# Swapping residues in a minibinder against a Polaromonas histidine kinase

The target was a histidine kinase from an unclassified Polaromonas, possibly just one domain of it.

Target sequence: MKKLLQVLVFGLAALSFNMTAMAAGEQGSAAEATALVKKAIAYIKANGREKAFAEFSNPNGPFRDRDLYMTTVDTEGKMLAHGVNPKLVGKSLIELKDIDGKYFVKEYVDLAKTKGNGWVDFKWPNPITKVVQQKSMYVEKMDDLVVGCGIYK

Starting binder: SLLRRIEEKIEAARNMLRALYGDDVDDDLEVILRLTRDEDGVLYVDIYFRYEGEELQVARVRVDED

The predicted pose of the binder on its target:
Amino acid sequence: MKKLLQVLVFGLAALSFNMTAMAAGEQGSAAEATALVKKAIAYIKANGREKAFAEFSNPNGPFRDRDLYMTTVDTEGKMLAHGVNPKLVGKSLIELKDIDGKYFVKEYVDLAKTKGNGWVDFKWPNPITKVVQQKSMYVEKMDDLVVGCGIYK
Amino acid sequence: SLLRRIEEKIEAARNMLRALYGDDVDDDLEVILRLTRDEDGVLYVDIYFRYEGEELQVARVRVDED
Repeated sequence: MKKLLQVLVFGLAALSFNMTAMAAGEQGSAAEATALVKKAIAYIKANGREKAFAEFSNPNGPFRDRDLYMTTVDTEGKMLAHGVNPKLVGKSLIELKDIDGKYFVKEYVDLAKTKGNGWVDFKWPNPITKVVQQKSMYVEKMDDLVVGCGIYK
Repeated sequence: SLLRRIEEKIEAARNMLRALYGDDVDDDLEVILRLTRDEDGVLYVDIYFRYEGEELQVARVRVDED
């Protein structure tokens, strides 16, 4: 008997034909992603990390909006909060590769550490379409945190 | 070369899933290949992973690409 993988969230509504046509209202913009990261950083400062990470990981919370969600790692690449897949929390992802072989966590952690903020492109499952798609993620460093939000293209 | 490109995408996606969900995901993971044609007539192999009844499209490989 395999462990439950939360596959129910994956495919409860998965009839294949809906995955190819996503309405424009479901896609977050680059400006919206950037704003959400800044909102998240302000929230950490006001409420502390424990409350913030719980809210970032809340699928019905104020940091979920259409296909926008938070990713937060420390500067070593350990996942601290994830708005779609809570099973990632606690994992060291610095050696994770996307389907094209890109070490995208290492890349956006390095970007945050050297430039303070910026955009990184990689491939990742879209929680709305259930397709691995091109994603651009804005990251910003705050102390030993890298706070990110991406958009799907 | 088509088979190689398909195998490379399958292996990359399998490694991603192992990193996320553990090594035992391989025992029950189904790989599904679907041949599809877009509006311009371009032929693809769409690659899906199915696990416990749920599907994720992990990649697409263009058939006539050399």

All structures and outcomes here were computed, with effects on binding judged from modelled complexes rather than measured.

## 1. L56A

The first candidate, L56A, scored far below the starting binder, which remained the parent sequence. The leucine, on the binder's third strand, had rested against target residues P125, K130, V131 and V132. With alanine, no reliable binding arrangement emerged. A lone methyl group probably could not cover this largely nonpolar patch.

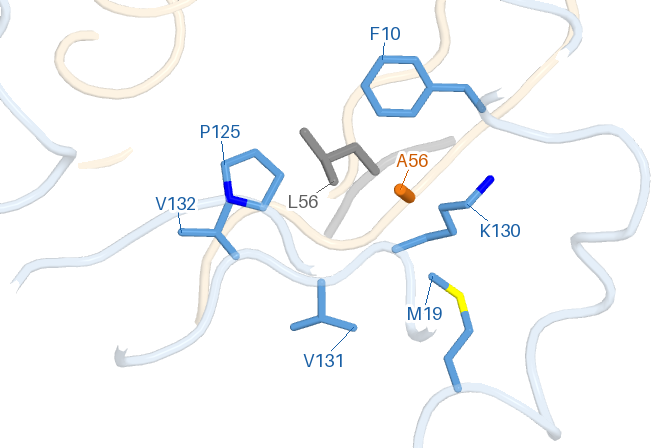
L56A laid onto the earlier pose near target P125, K130, V131 and V132, with the old side chain gray, the new one orange and target residues blue. Here and below, any dashes link polar atoms that lie close in one sampled model; the text follows the consensus of the predictions, so the two can differ.

## 2. E54Y

Swapping in tyrosine with E54Y was expected to hurt binding, and the parent sequence stayed. Neither side chain at this third-strand position kept a steady hold on the target. The binder shifted in the model, but the contacts did not explain the decline.

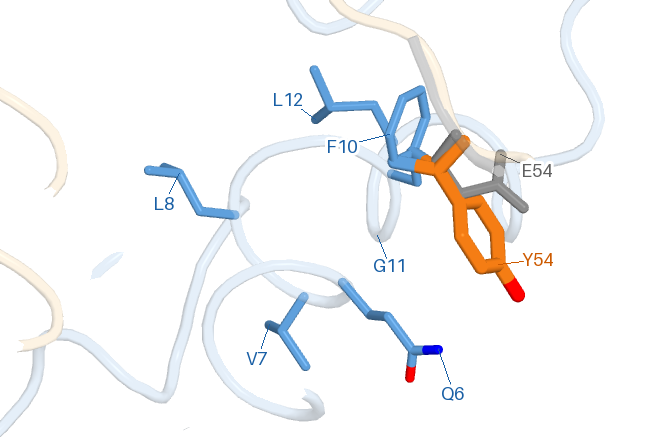
E54Y with target residues Q6, V7, L8, F10, G11 and L12.

## 3. L20M

L20M scored above the parent sequence and replaced it. In the binder's first helix, leucine had leaned on target L88 and W124. Methionine kept W124, traded L88 for P125 and made a backbone hydrogen bond to target N85. Binder E54 also gained a salt bridge with target K130. The flexible, unbranched methionine may have fitted more easily against the tryptophan and proline rings.

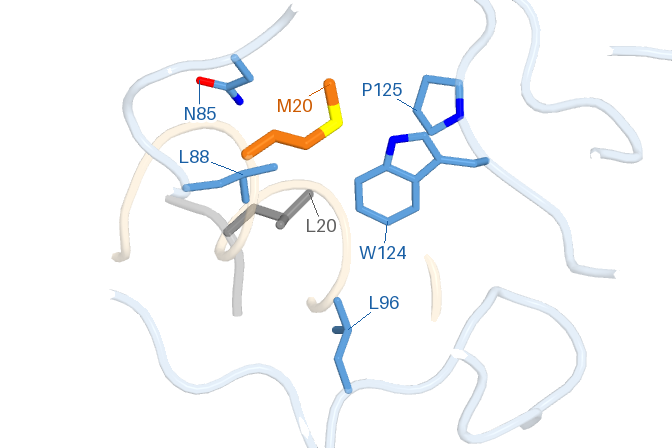
L20M with target residues N85, L88, L96, W124 and P125.

## 4. A19V and Q57R

Together, A19V and Q57R were expected to help, and both were carried forward. Valine in the first helix met target L96, as alanine had. Arginine in the third strand preserved glutamine's contact with target V131 and its backbone hydrogen bonds to target K130 and V132, the kind that pair neighboring strands. The binder moved, and its E54 lost the salt bridge to K130. Valine may have covered L96 more fully, but neither swap was tested alone.

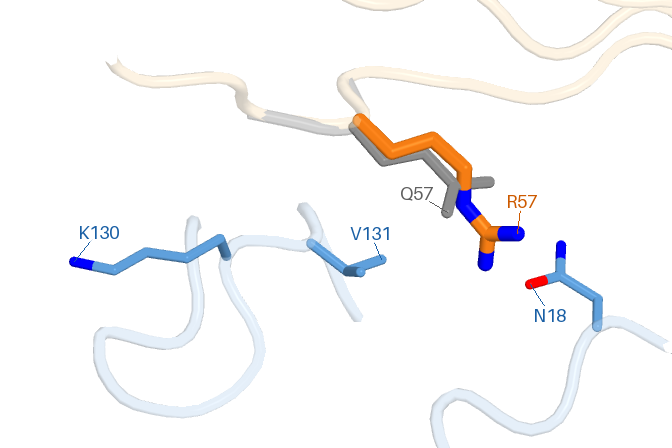
Q57R with target N18, K130 and V131, the old binder laid onto the new pose.

## 5. E7Q

The E7Q candidate scored about level with the parent sequence and was not kept. This first-helix position had no lasting target contact as glutamate or glutamine. Although the pose changed, the negative charge seemed to matter little.

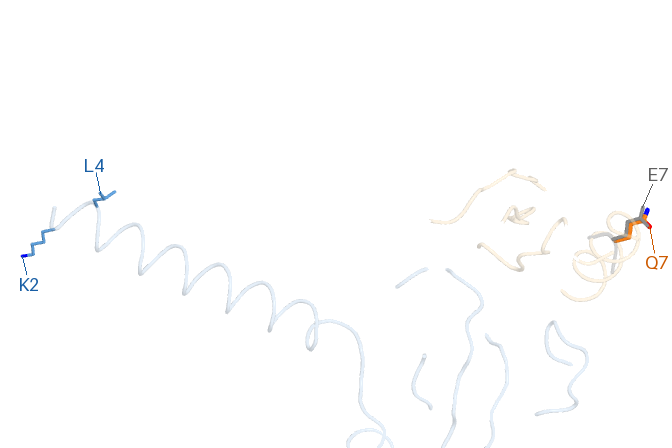
E7Q with target residues K2 and L4.

## 6. L35F and V58F

Pairing L35F with V58F gave a candidate that scored far below the parent sequence, so both were dropped. On the binder's first strand, F35 only grazed target F10, where leucine had made no steady contact. On the third, F58 kept valine's contact with target V132 and also reached target I99, while the binder shifted. The bulky rings may have crowded the interface or the binder's own core, though either swap could have been responsible.

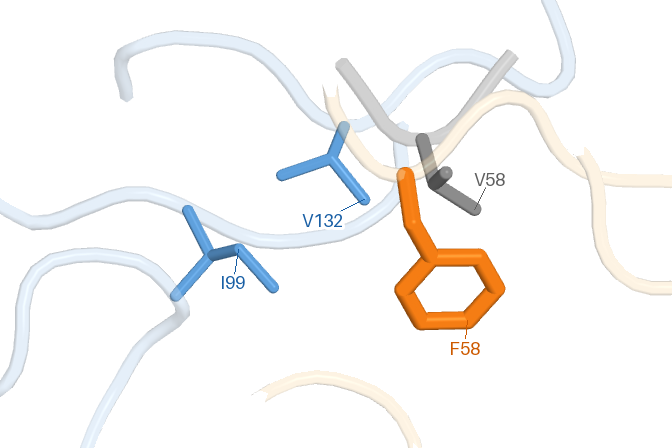
V58F with target residues I99 and V132.

## 7. Y21E

With Y21E, the candidate scored above the parent sequence and took its place. This first-helix tyrosine had hydrogen-bonded to target N85 in the starting design, but by now only brushed N85 and K87. Glutamate formed a salt bridge with K87, and binder V19 gained a backbone hydrogen bond to target K91. The likely benefit was exchanging a loosely engaged ring for a charge that complemented the lysine.

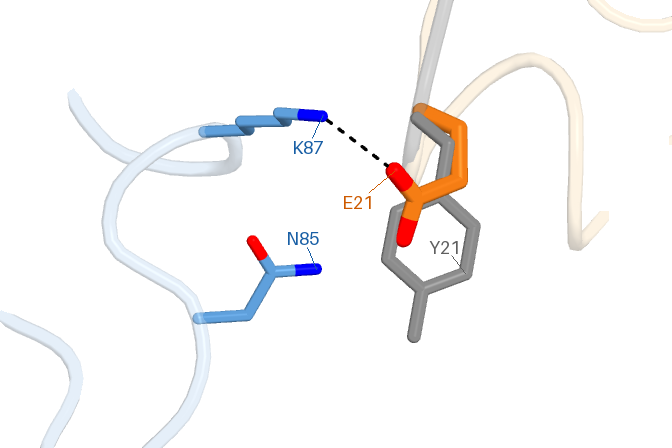
Y21E with target residues N85 and K87.

## 8. L56R

L56R was expected to hurt binding and was set aside. Of leucine's target partners, P125, K130, V131 and V132, arginine retained only K130. The pose moved, and binder R57 lost its backbone hydrogen bond to K130. Arginine had the length that alanine lacked, but its positive tip probably suited neither the nonpolar patch nor the nearby lysine.

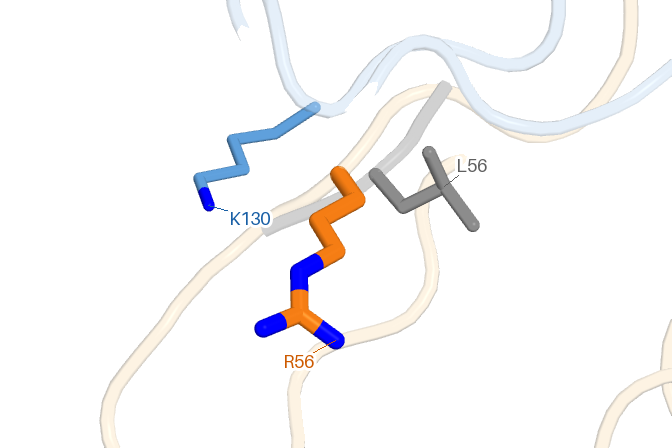
L56R with target K130, the old binder laid onto the new pose.

## 9. A13G and D40R

A candidate carrying A13G and D40R scored above the parent sequence, and both swaps were adopted. Position 13, in the first helix, only skimmed target I99 before and after, while position 40, in a loop, made no steady target contact either way. Binder M16 lost its contact with target I99, and binder V58 lost target V132. These contacts did not account for the improvement, and neither swap could be credited alone.

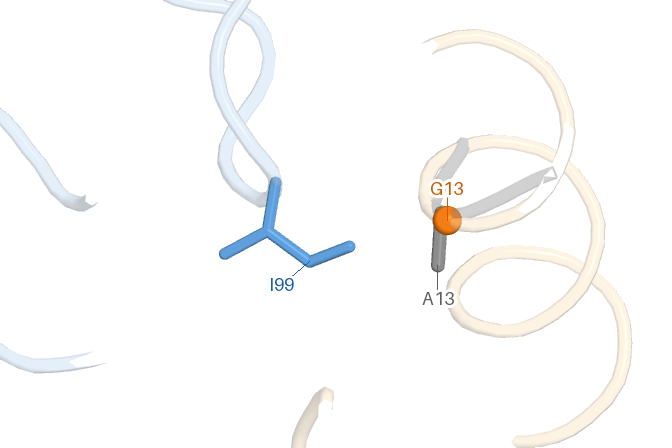
A13G with target I99, the old binder laid onto the new pose.

## 10. V42I

V42I was expected to make little difference, and the parent sequence stood. Neither valine nor the slightly larger isoleucine engaged the target from this site on the binder's second strand.

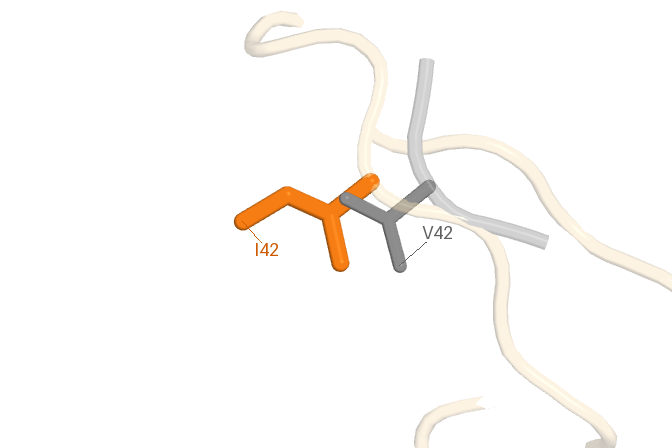
V42I, with no target residue close enough to draw.

## 11. R14L and E55L

Combining R14L and E55L left the candidate roughly tied with the parent sequence, and neither swap was retained. Position 14, in the first helix, had no steady target partner in either form. Position 55, on the third strand, made only glancing contact with target K130 as glutamate or leucine. The new nonpolar side chains apparently found little target surface to cover.

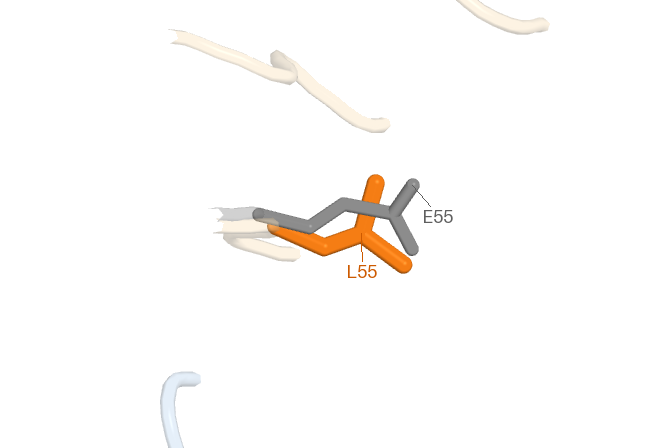
E55L, with no target residue close enough to draw.

## 12. R34K

The conservative swap R34K scored much like the parent sequence and went no further. It preserved the positive charge on the binder's first strand, where neither side chain consistently touched the target.

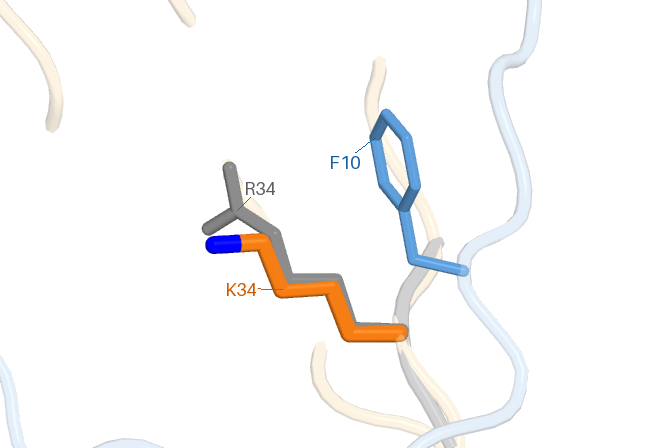
R34K with target F10, the old binder laid onto the new pose.

## 13. D23P and Y44H

D23P and Y44H together were expected neither to help nor to hurt appreciably, so the parent sequence was unchanged. The binder's loop position 23 and second-strand position 44 both lacked steady target contacts, before and after. Even proline, which restricts the backbone, seemed tolerated in that loop.

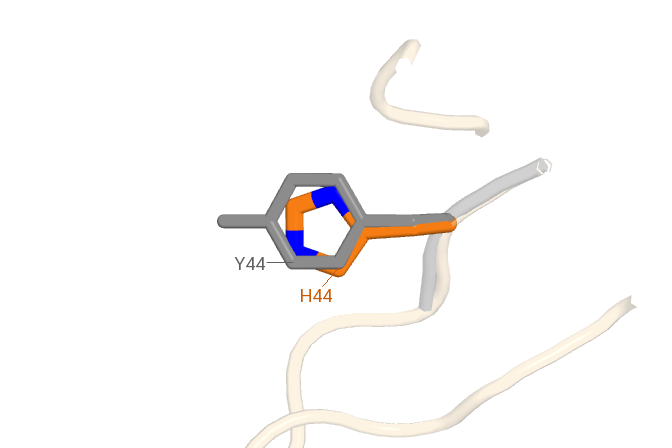
Y44H, with the old binder laid onto the new pose and no target residue close enough to draw.

## 14. E11R

Reversing a charge with E11R yielded a candidate that scored on a par with the parent sequence and was not adopted. Although position 11 lay in the helix that met the target, neither side chain found a lasting partner there.

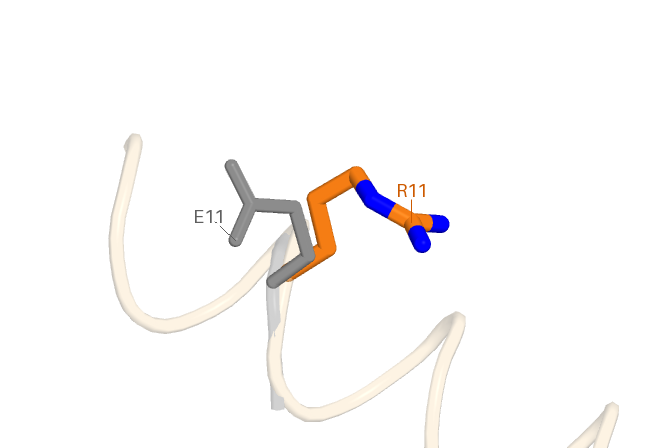
E11R, with no target residue close enough to draw.

## 15. M16Y

M16Y was expected to hurt binding severely and was discarded. Tyrosine lay against target W124 and P125, as the first-helix methionine had, but the binder shifted. Binder V58 regained target V132, while binder M20 lost its backbone hydrogen bond to target N85. The rigid ring may have displaced the helix, so that touching the same residues no longer meant fitting them as well.

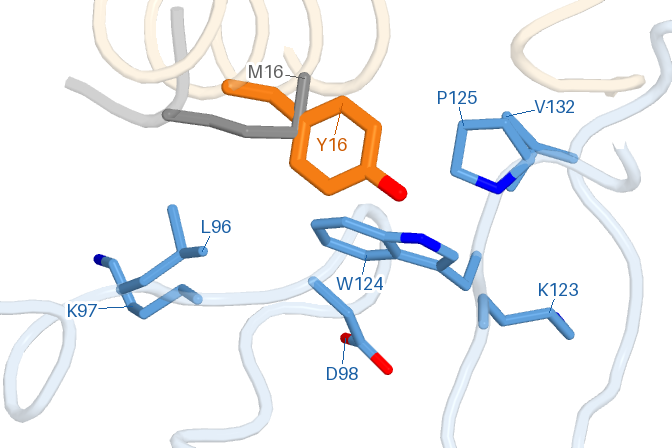
M16Y with target residues L96, K97, D98, K123, W124, P125 and V132.

## 16. E55G and L56H

The candidate with E55G and L56H scored far below the parent sequence, which was kept. On the third strand, glycine gave up glutamate's faint contact with target K130, and histidine held only K130 of leucine's patch. As with L56R, the pose changed and binder R57 lost its backbone hydrogen bond to K130. Binder M16 left target P125 for D98 and I99, and binder V58 regained target V132.

Given the other swaps at position 56, losing leucine was the likelier cause. Glycine could also have loosened the strand, and this candidate did not separate the two effects.

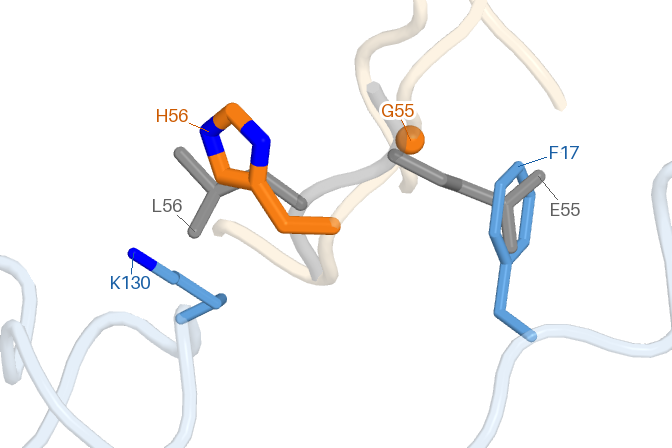
L56H and E55G with target F17 and K130, the old binder laid onto the new pose.

## 17. Y44H

On its own, Y44H scored about the same as the parent sequence and was not kept. Again, neither ring made steady contact with the target from the second strand. This suggested that the earlier pairing with D23P had not hidden two opposing effects.

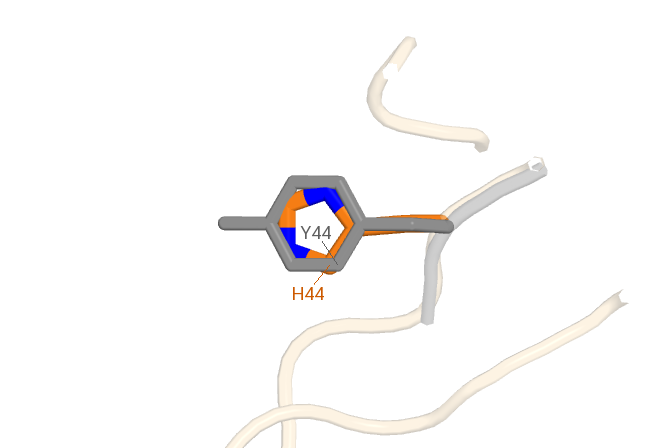
Y44H, with no target residue close enough to draw.

## What the predictions favored

The best design was candidate 9, which carried A13G, A19V, L20M, Y21E, D40R and Q57R. It scored far above the starting binder, and its interface was predicted with confidence.

Final binder: SLLRRIEEKIEAGRNMLRVMEGDDVDDDLEVILRLTRDERGVLYVDIYFRYEGEELRVARVRVDED

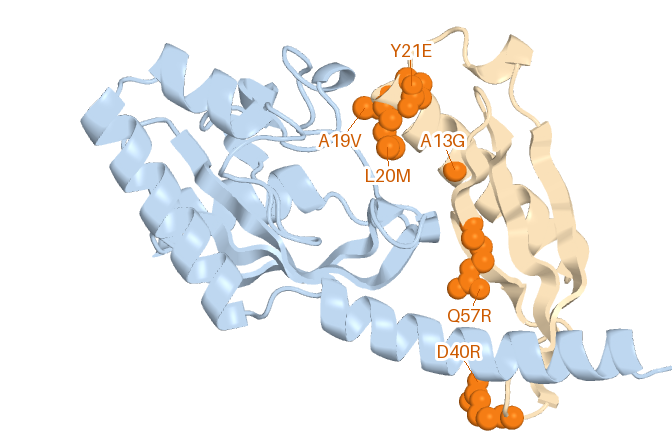
The whole final complex, with the target pale blue, the binder pale orange and side chains that differ from the start as orange spheres.

The modelled interface rested on the binder's first helix and third strand. Along the helix, the predictions favored flexible, nonpolar methionines at positions 16 and 20 against target W124 and P125. Smaller nonpolar residues flanked them, with binder A12 on target I99 and binder V19 on target L96. Backbone hydrogen bonds linked V19 and M20 to target K91 and N85, respectively. Complementary charges lay at either end: binder E21 paired with target K87, and binder K9, never varied, paired with target D100 and hydrogen-bonded to the backbone of I99.

On the strand, the predictions favored leucine at position 56, covering target P125, K130, V131 and V132. Position 57 paired its backbone with target K130 and V132 as either glutamine or arginine, and binder V58 finished against target I99.

The predictions argued against small, polar or positively charged replacements for binder L56, and against tyrosine at binder positions 16 and 54. Phenylalanines at 35 and 58 were disfavored as a pair. Most swaps away from the contact surface changed little, though A13G with D40R showed that a predicted gain could come without an evident new contact.